# Mutating a minibinder against a bacterial histone deacetylase domain-containing protein

The target is a bacterial histone deacetylase domain-containing protein.

Target sequence: MRVPAWFSDAYAPAEVPLLARLGTTARKLERLGLVELSAPQPVTADALAGLHDARYLSAFLDGEEPLASRQGIRWSPAVRDATLAMLGGQLAAVDTALRTGLAMNIARGFHHAVPESGSGFCPLNGLALVAHAHPALRVMVIDCDEHGGNGTEEFAARLPNLSNVSIFGTRFGCRGGVRSWAFQVRAREEGFARYLDALREAEALVDAHRPDLLLYQAGADCHEDDPKSLVGLTTRQLFERDLAVFRIARARRIPLVFVVAGGYQHAERVARLNANTVRAARHVWP

Starting binder: SLSKEMKDFLDDIFALFEKNLRRGLLGSDGLKDFYEKNKDIIDNSYRSAKSASGSNSSEIISFYSLLKSKDVKGFNKVRNKYRKSVR

A model of the two together, with the target as the first chain:
Amino acid sequence: MRVPAWFSDAYAPAEVPLLARLGTTARKLERLGLVELSAPQPVTADALAGLHDARYLSAFLDGEEPLASRQGIRWSPAVRDATLAMLGGQLAAVDTALRTGLAMNIARGFHHAVPESGSGFCPLNGLALVAHAHPALRVMVIDCDEHGGNGTEEFAARLPNLSNVSIFGTRFGCRGGVRSWAFQVRAREEGFARYLDALREAEALVDAHRPDLLLYQAGADCHEDDPKSLVGLTTRQLFERDLAVFRIARARRIPLVFVVAGGYQHAERVARLNANTVRAARHVWP
Amino acid sequence: SLSKEMKDFLDDIFALFEKNLRRGLLGSDGLKDFYEKNKDIIDNSYRSAKSASGSNSSEIISFYSLLKSKDVKGFNKVRNKYRKSVR
């Protein structure tokens, strides 16, 4: 079965290389017959209202410096429009997963964006947006990006229905806290068994907190060949990670949305790893 | 001794620096090459550590200054202090 996936050309403006590579992933996934693509409407102002601090949101939407570019990508209408499209896709993917059990947004989750500012190439936090838009649902993020989800952690302290579990090699200020659990594992040095231990802790947290919805940051930047990776997973171990996370959701009948998240190898290499993540999802959701 | 916030910041920076060295990613001006190749992570890790440390951010600001100015002697002094603190 092809995985329902959200993407539009707005996600991937050619003039923004960090975002343009999402198009490489989307085209590869479609060409391989792994996904069925749908294009979202951009997120509405009503859906965004009250998520980020009003001063920051206004500055980002209007391109007002220095705040508009503080996330680390020089601001342009293309960066704004891509952000709004990806956030719209995030909400659309959630609606799909709540109906069918599984969906993908071919986007970044933007887990480094904090309430008052963008950070780490993350303009507005797409993971926190889901909890904000669905206050009656218990939303848990399982964040397996190389970099700890510090922004999502800060939002979890503000949003009573948001929980964050981050497994990372680079802490990026993700320390644990209110409804946030931080697991630093450098599997290349400590062994993959230690990474699997962290996934079992995430599973135990799912059992303890009983989320209605899981959001999965399936970062390819944990791969041993990624220049930013401190986790250092082989291709096989990365696939095993994805299987484990998908099985946590499937065994408990919890709807799951996953995103591309980070990946800093050549775009075609990253797209190949992203395809393996979708294959893991299809294995668990035949 | 080093604060928790500073130790976490230094751990991110020095672990990445060691990886870059092992992979042969740094040239003859190693600290400059490290900063330029990893500016995004360095800048954002700094911002996060500074925010987490609140009013006691002076050691974090000072080390970030050493990275930006490519002060090799200062960098190595902090690296040696960090190594002693983590055994």

All structures and binding outcomes here are computer predictions, not measurements.

## Step 1: Asp8→Val

Status of Asp8→Val: predicted affinity falls far below that of the parent (the best design so far, here the starting binder).

In the parent, Asp8 in helix 1 lies against target Arg171 and forms a salt bridge with it. With valine, the model cannot place the binder reliably, so there are no new contacts to inspect. The lost charge need not be the cause: valine is β-branched and a mediocre helix former, so its shape may simply suit this spot badly. Asp8 stays.

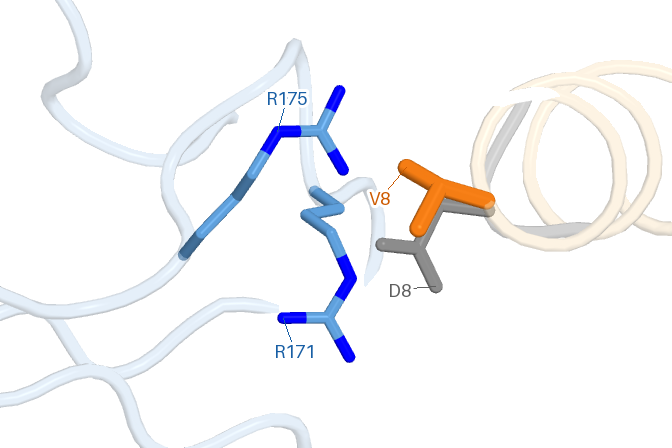
Asp8→Val laid onto the parent's pose near target Arg171 and Arg175, with the old side chain gray, the new one orange and target residues blue. Each close-up shows one of several predicted models, with close polar atoms joined by dashes; the text goes by what most predictions agree on, which may be fewer bonds.

## Step 2: Asp8→Asn/Lys19→Glu

If the binder is given Asp8→Asn/Lys19→Glu, it is expected to bind far worse than the parent.

Asparagine keeps roughly the shape of Asp8 but cannot form its salt bridge to target Arg171. Further along helix 1, the parent's Lys19 hydrogen-bonds to the backbone of target Asp226 and Ser229 and rests against Ser229 and Leu230. Glutamate cannot donate those bonds and brings negative charge toward an acidic loop. That is a plausible culprit, but no dependable complex emerges and the two effects cannot be separated. Both mutations are dropped.

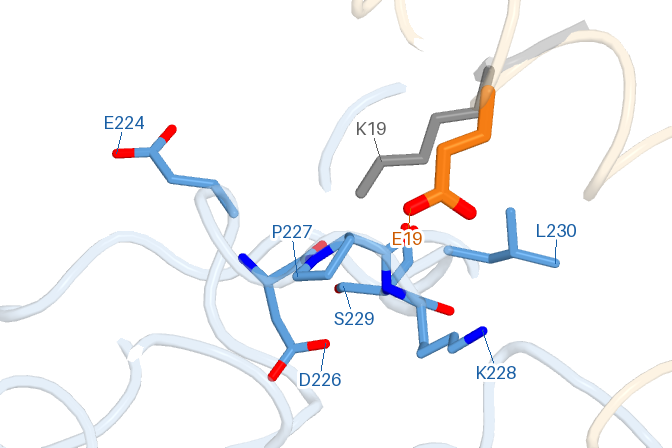
Lys19→Glu laid onto the parent's pose, with target Glu224, Asp226, Pro227, Lys228, Ser229 and Leu230.

## Step 3: Asp11→Lys

By the model's reckoning, the Asp11→Lys variant is a much weaker binder than the parent.

Binder Asp11, in helix 1, hydrogen-bonds to target Gln184 and pairs with target Arg186. Lysine reverses the charge, probably turning attraction to that arginine into repulsion, and the variant finds no convincing binding position. The parent is kept.

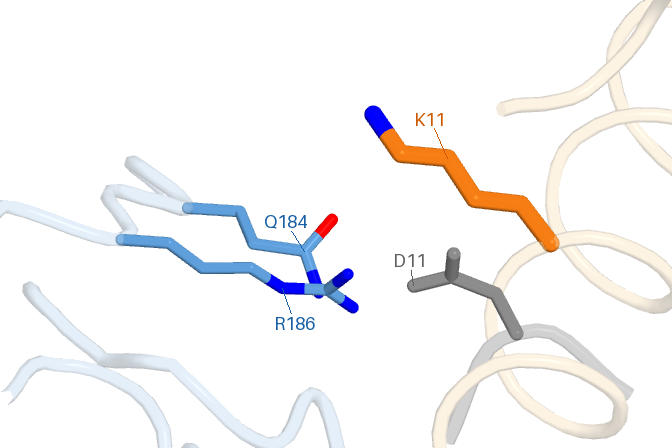
Asp11→Lys with target Gln184 and Arg186.

## Step 4: Asp8→Glu

So, the Asp8→Glu variant versus the parent: they are predicted to bind about equally.

Binder Glu8 still leans on target Arg171, but its salt bridge moves to target Arg175. The longer side chain apparently trades one arginine for another at no net gain. Asp8 is retained.

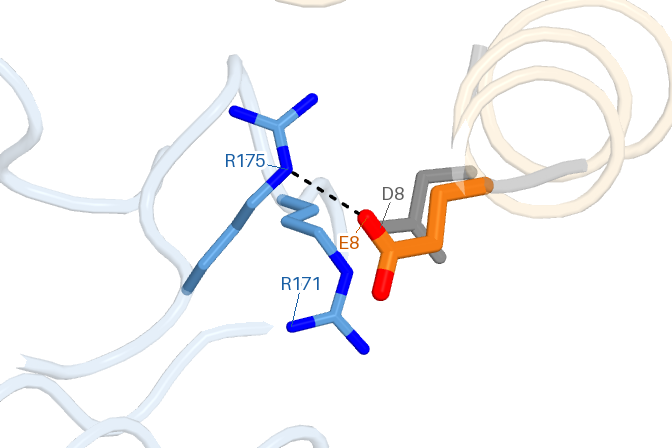
Asp8→Glu with target Arg171 and Arg175.

## Step 5: Asp11→Arg/Ile41→Gln

After Asp11→Arg/Ile41→Gln, the binder shows a large loss in computed affinity relative to the parent.

Arginine puts a positive charge where binder Asp11 engages target Gln184 and Arg186. In helix 2, Ile41 sits against target His147 and Lys228, and glutamine replaces that hydrophobic surface with a polar one. The model settles on no trustworthy arrangement. Step 3 suggests the charge reversal could be enough, which leaves the effect of Gln41 unknown. Neither is kept.

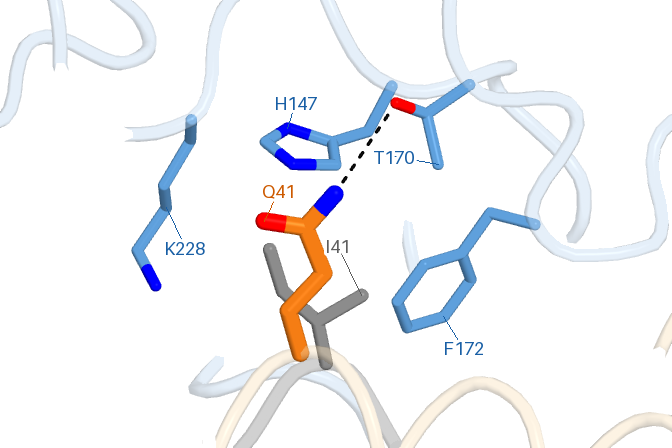
Ile41→Gln with target His147, Thr170, Phe172 and Lys228.

## Step 6: Phe17→Tyr/Glu59→Asp

Status of Phe17→Tyr/Glu59→Asp: predicted affinity improves over the parent.

Neither binder position 17 (helix 1) nor 59 (helix 3) touches the target consistently, before or after. Elsewhere, binder Leu16 now meets target Lys228, while binder Asn44 loses its hydrogen bond to the backbone of target Gly120. A small adjustment of the helices is possible, but the contacts do not clearly explain the gain, and neither mutation can be credited alone. Both go into the new parent.

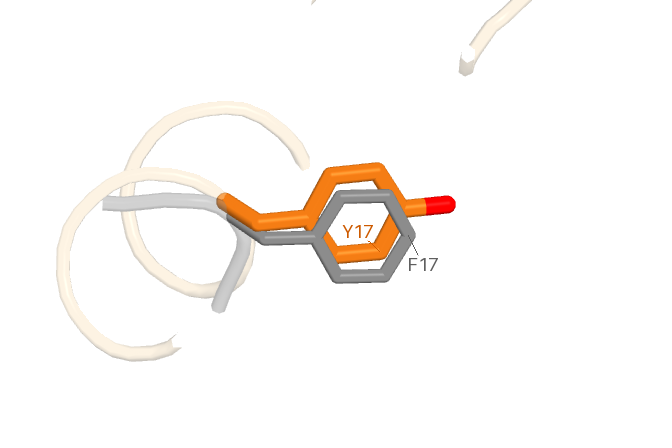
Phe17→Tyr, with no target residue near enough to draw.

## Step 7: Asp11→Glu

Given Asp11→Glu, the binder is expected to hold the target about as well as the parent does.

The salt bridge from binder position 11 switches from target Arg186 to Arg171, which also gains a salt bridge with binder Asp12 and a hydrogen bond to the backbone of binder Asp8. Against that, binder Arg22 approaches the like-charged target Arg188, and binder Lys19 loses contact with target Pro227. These shifts may cancel, and either acid seems acceptable here. Asp11 stays.

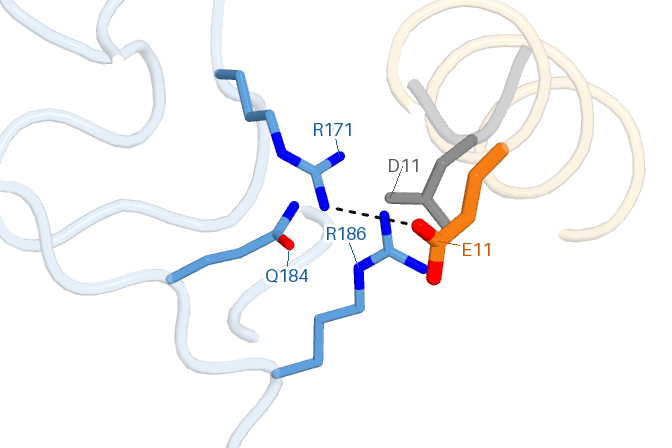
Asp11→Glu with target Arg171, Gln184 and Arg186.

## Step 8: Asn20→Gln

The model rates the Asn20→Gln variant a stronger binder than the parent.

Binder Asn20, in helix 1, only grazes target Pro227. Glutamine carries the same amide one methylene further out and hydrogen-bonds to that proline's backbone. Binder Arg23 also picks up a salt bridge with target Asp225. The extra reach probably helps secure this end of the helix to the target loop. Gln20 is carried forward.

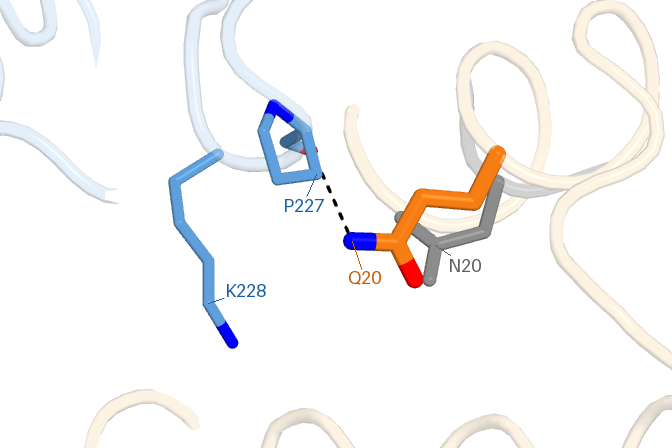
Asn20→Gln with target Pro227 and Lys228.

## Step 9: Asp12→Asn

The Asp12→Asn variant versus the parent: the variant is predicted to bind far more weakly.

In the parent, Asp12 of helix 1 forms salt bridges with target Arg171 and Arg186, lies against Arg171, and hydrogen-bonds to its backbone and to target Gln184. Asparagine keeps the backbone bond and touches target Thr170, but loses the rest.

Elsewhere, binder Lys4 comes close to the like-charged target Arg175, binder Ser48 loses its bond to that arginine, and binder Leu16 leaves target Leu230. New links from binder Asp8 to target Arg175 and binder Asn44 to the backbone of target Gly120 evidently do not compensate. Since asparagine is nearly the same size as aspartate, charge is the likely reason. Asp12 stays.

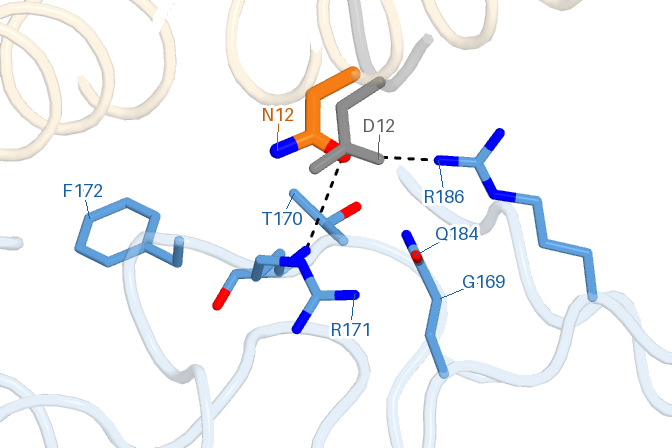
Asp12→Asn with target Gly169, Thr170, Arg171, Phe172, Gln184 and Arg186.

## Step 10: Asp8→Glu/Arg23→Met

After Asp8→Glu/Arg23→Met, modelled affinity is on a par with the parent's.

Binder Glu8 gives up its backbone hydrogen bond to target Arg171 but pairs with both Arg171 and Arg175. In helix 1, binder Arg23 bonds to the backbone of target Glu224 and pairs with Asp225, whereas methionine simply rests on target Pro227. The mutations could offset each other, or each could be neutral. The parent is unchanged.

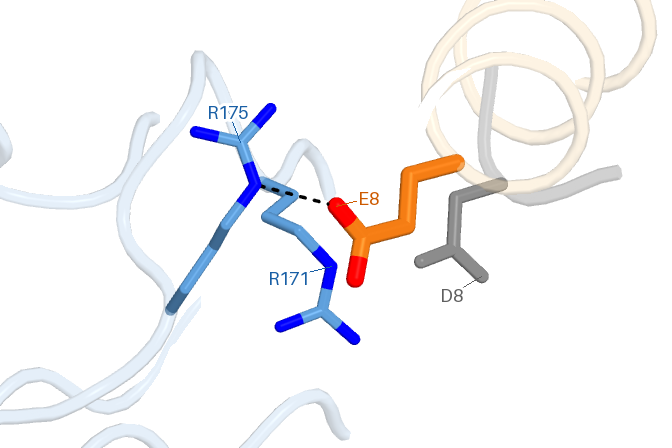
Asp8→Glu in the double mutant, with target Arg171 and Arg175.

## Step 11: Arg23→Met

Status of Arg23→Met alone: predicted affinity stays about level with the parent.

Binder Met23 lies against target Asp225, replacing the salt bridge to that residue and the hydrogen bond to target Glu224. Those polar contacts seem to add little net benefit, perhaps because water competes for them. This also favors reading step 10 as two neutral mutations. Arg23 is retained.

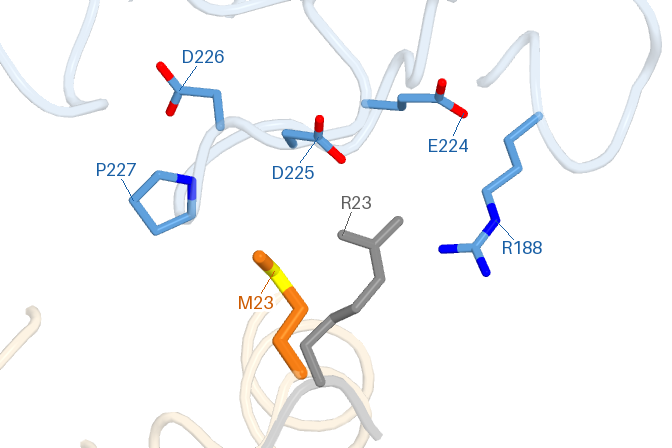
Arg23→Met with target Arg188, Glu224, Asp225, Asp226 and Pro227.

## Step 12: Phe14→Val

If the binder receives Phe14→Val, it is predicted to bind much like the parent.

Neither side chain at this helix 1 position makes lasting contact with the target. Nearby, target Gln184 switches from binder Asp12 to Asp11, and target Leu230 from binder Leu16 to Lys19. Asp12 also loses target Arg186 while gaining a bond to the backbone of target Phe172. This looks like an even reshuffle, and Phe14 stays.

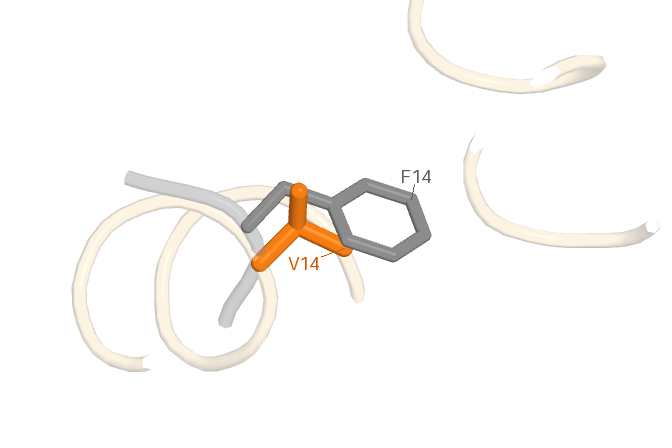
Phe14→Val, with no target residue within drawing range.

## Step 13: Asp8→Ala/Asp40→Pro

By the model's estimate, the Asp8→Ala/Asp40→Pro variant is about as good a binder as the parent.

Binder Ala8 loses the salt bridge to target Arg171 but still touches it and hydrogen-bonds to it through the binder's backbone. In helix 2, Pro40 sits against target Phe121 as aspartate does. Binder Ile41 gains contact with target Phe172, and binder Arg23 loses its pairing with target Asp225.

Unless proline is masking a loss, position 8 can do without its charge, which fits valine's shape being the problem in step 1. Neither mutation is adopted.

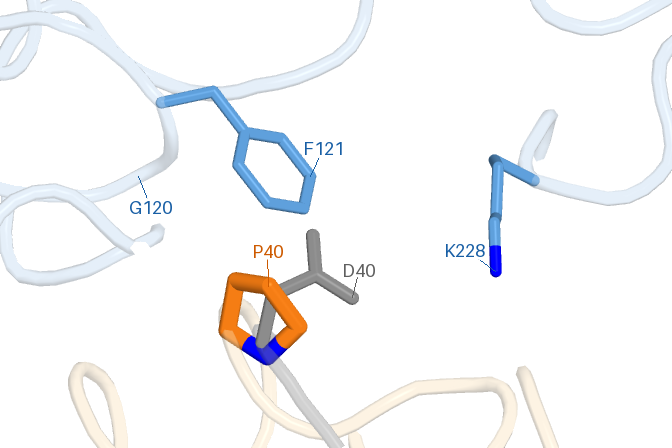
Asp40→Pro with target Gly120, Phe121 and Lys228.

## Step 14: Leu2→Tyr

So, Leu2→Tyr against the parent: computed binding is about the same.

Binder position 2 lies in the N-terminal loop, where neither residue engages the target steadily. Binder Asp12 exchanges its bond to target Gln184 for one to the backbone of target Phe172, and binder Lys19 replaces Leu16 against target Leu230. These swaps appear to balance, and Leu2 stays.

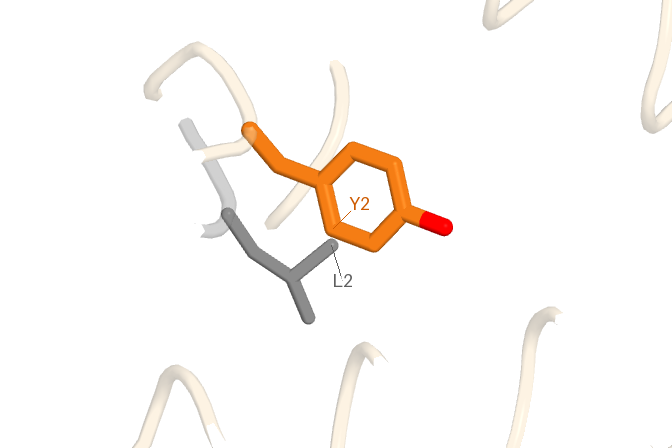
Leu2→Tyr, with no target residue close enough to show.

## The resulting design and what the target wants

The best design is the step 8 variant, carrying Phe17→Tyr/Asn20→Gln/Glu59→Asp. It is predicted to bind far better than the starting binder, with a confidently modelled interface.

Final binder: SLSKEMKDFLDDIFALYEKQLRRGLLGSDGLKDFYEKNKDIIDNSYRSAKSASGSNSSDIISFYSLLKSKDVKGFNKVRNKYRKSVR

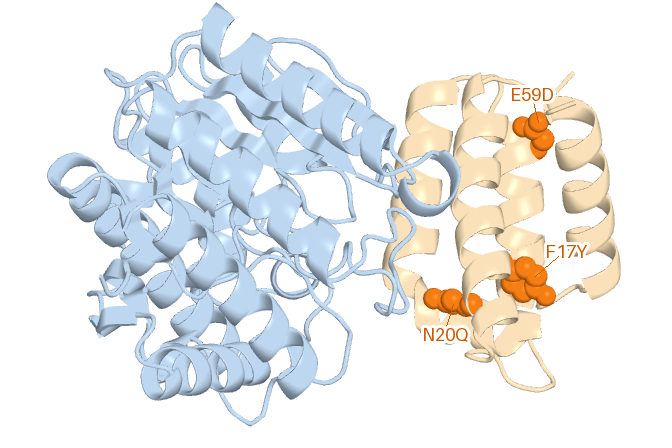
The whole final complex, with the target pale blue, the binder pale orange, and binder Tyr17, Gln20 and Asp59 as orange spheres.

Above all, the predictions favor acidic side chains on binder helix 1 facing target Arg171 and Arg186. Position 12 appears to need its charge, and position 11 accepts aspartate or glutamate. Position 8 takes either acid, and also alanine, at least alongside Pro40.

Further along that helix, they favor long hydrogen-bond donors that reach the backbone of the target loop from Glu224 to Ser229. Binder Gln20 has direct support, while Lys19 is implicated by its contacts and a double mutant. Binder Ala15, Leu16 and Leu25 add nonpolar contact with target Pro227, Lys228 and Leu230.

Helix 2 supplies the rest of the modelled interface: binder Lys37, Asn38 and Ile41 gather around target Lys228, and binder Asp40, Asn44 and Ser48 meet target Ser119, Phe121, Phe172 and Arg175. None of these is tested alone. Binder positions 2, 14 and 23 tolerate the substitutions tried, and the Tyr17/Asp59 pair helps without steady target contact.

The changes the predictions warn against are neutralizing binder Asp12, placing a positive charge at position 11, putting valine at position 8 and, less certainly, making position 19 acidic.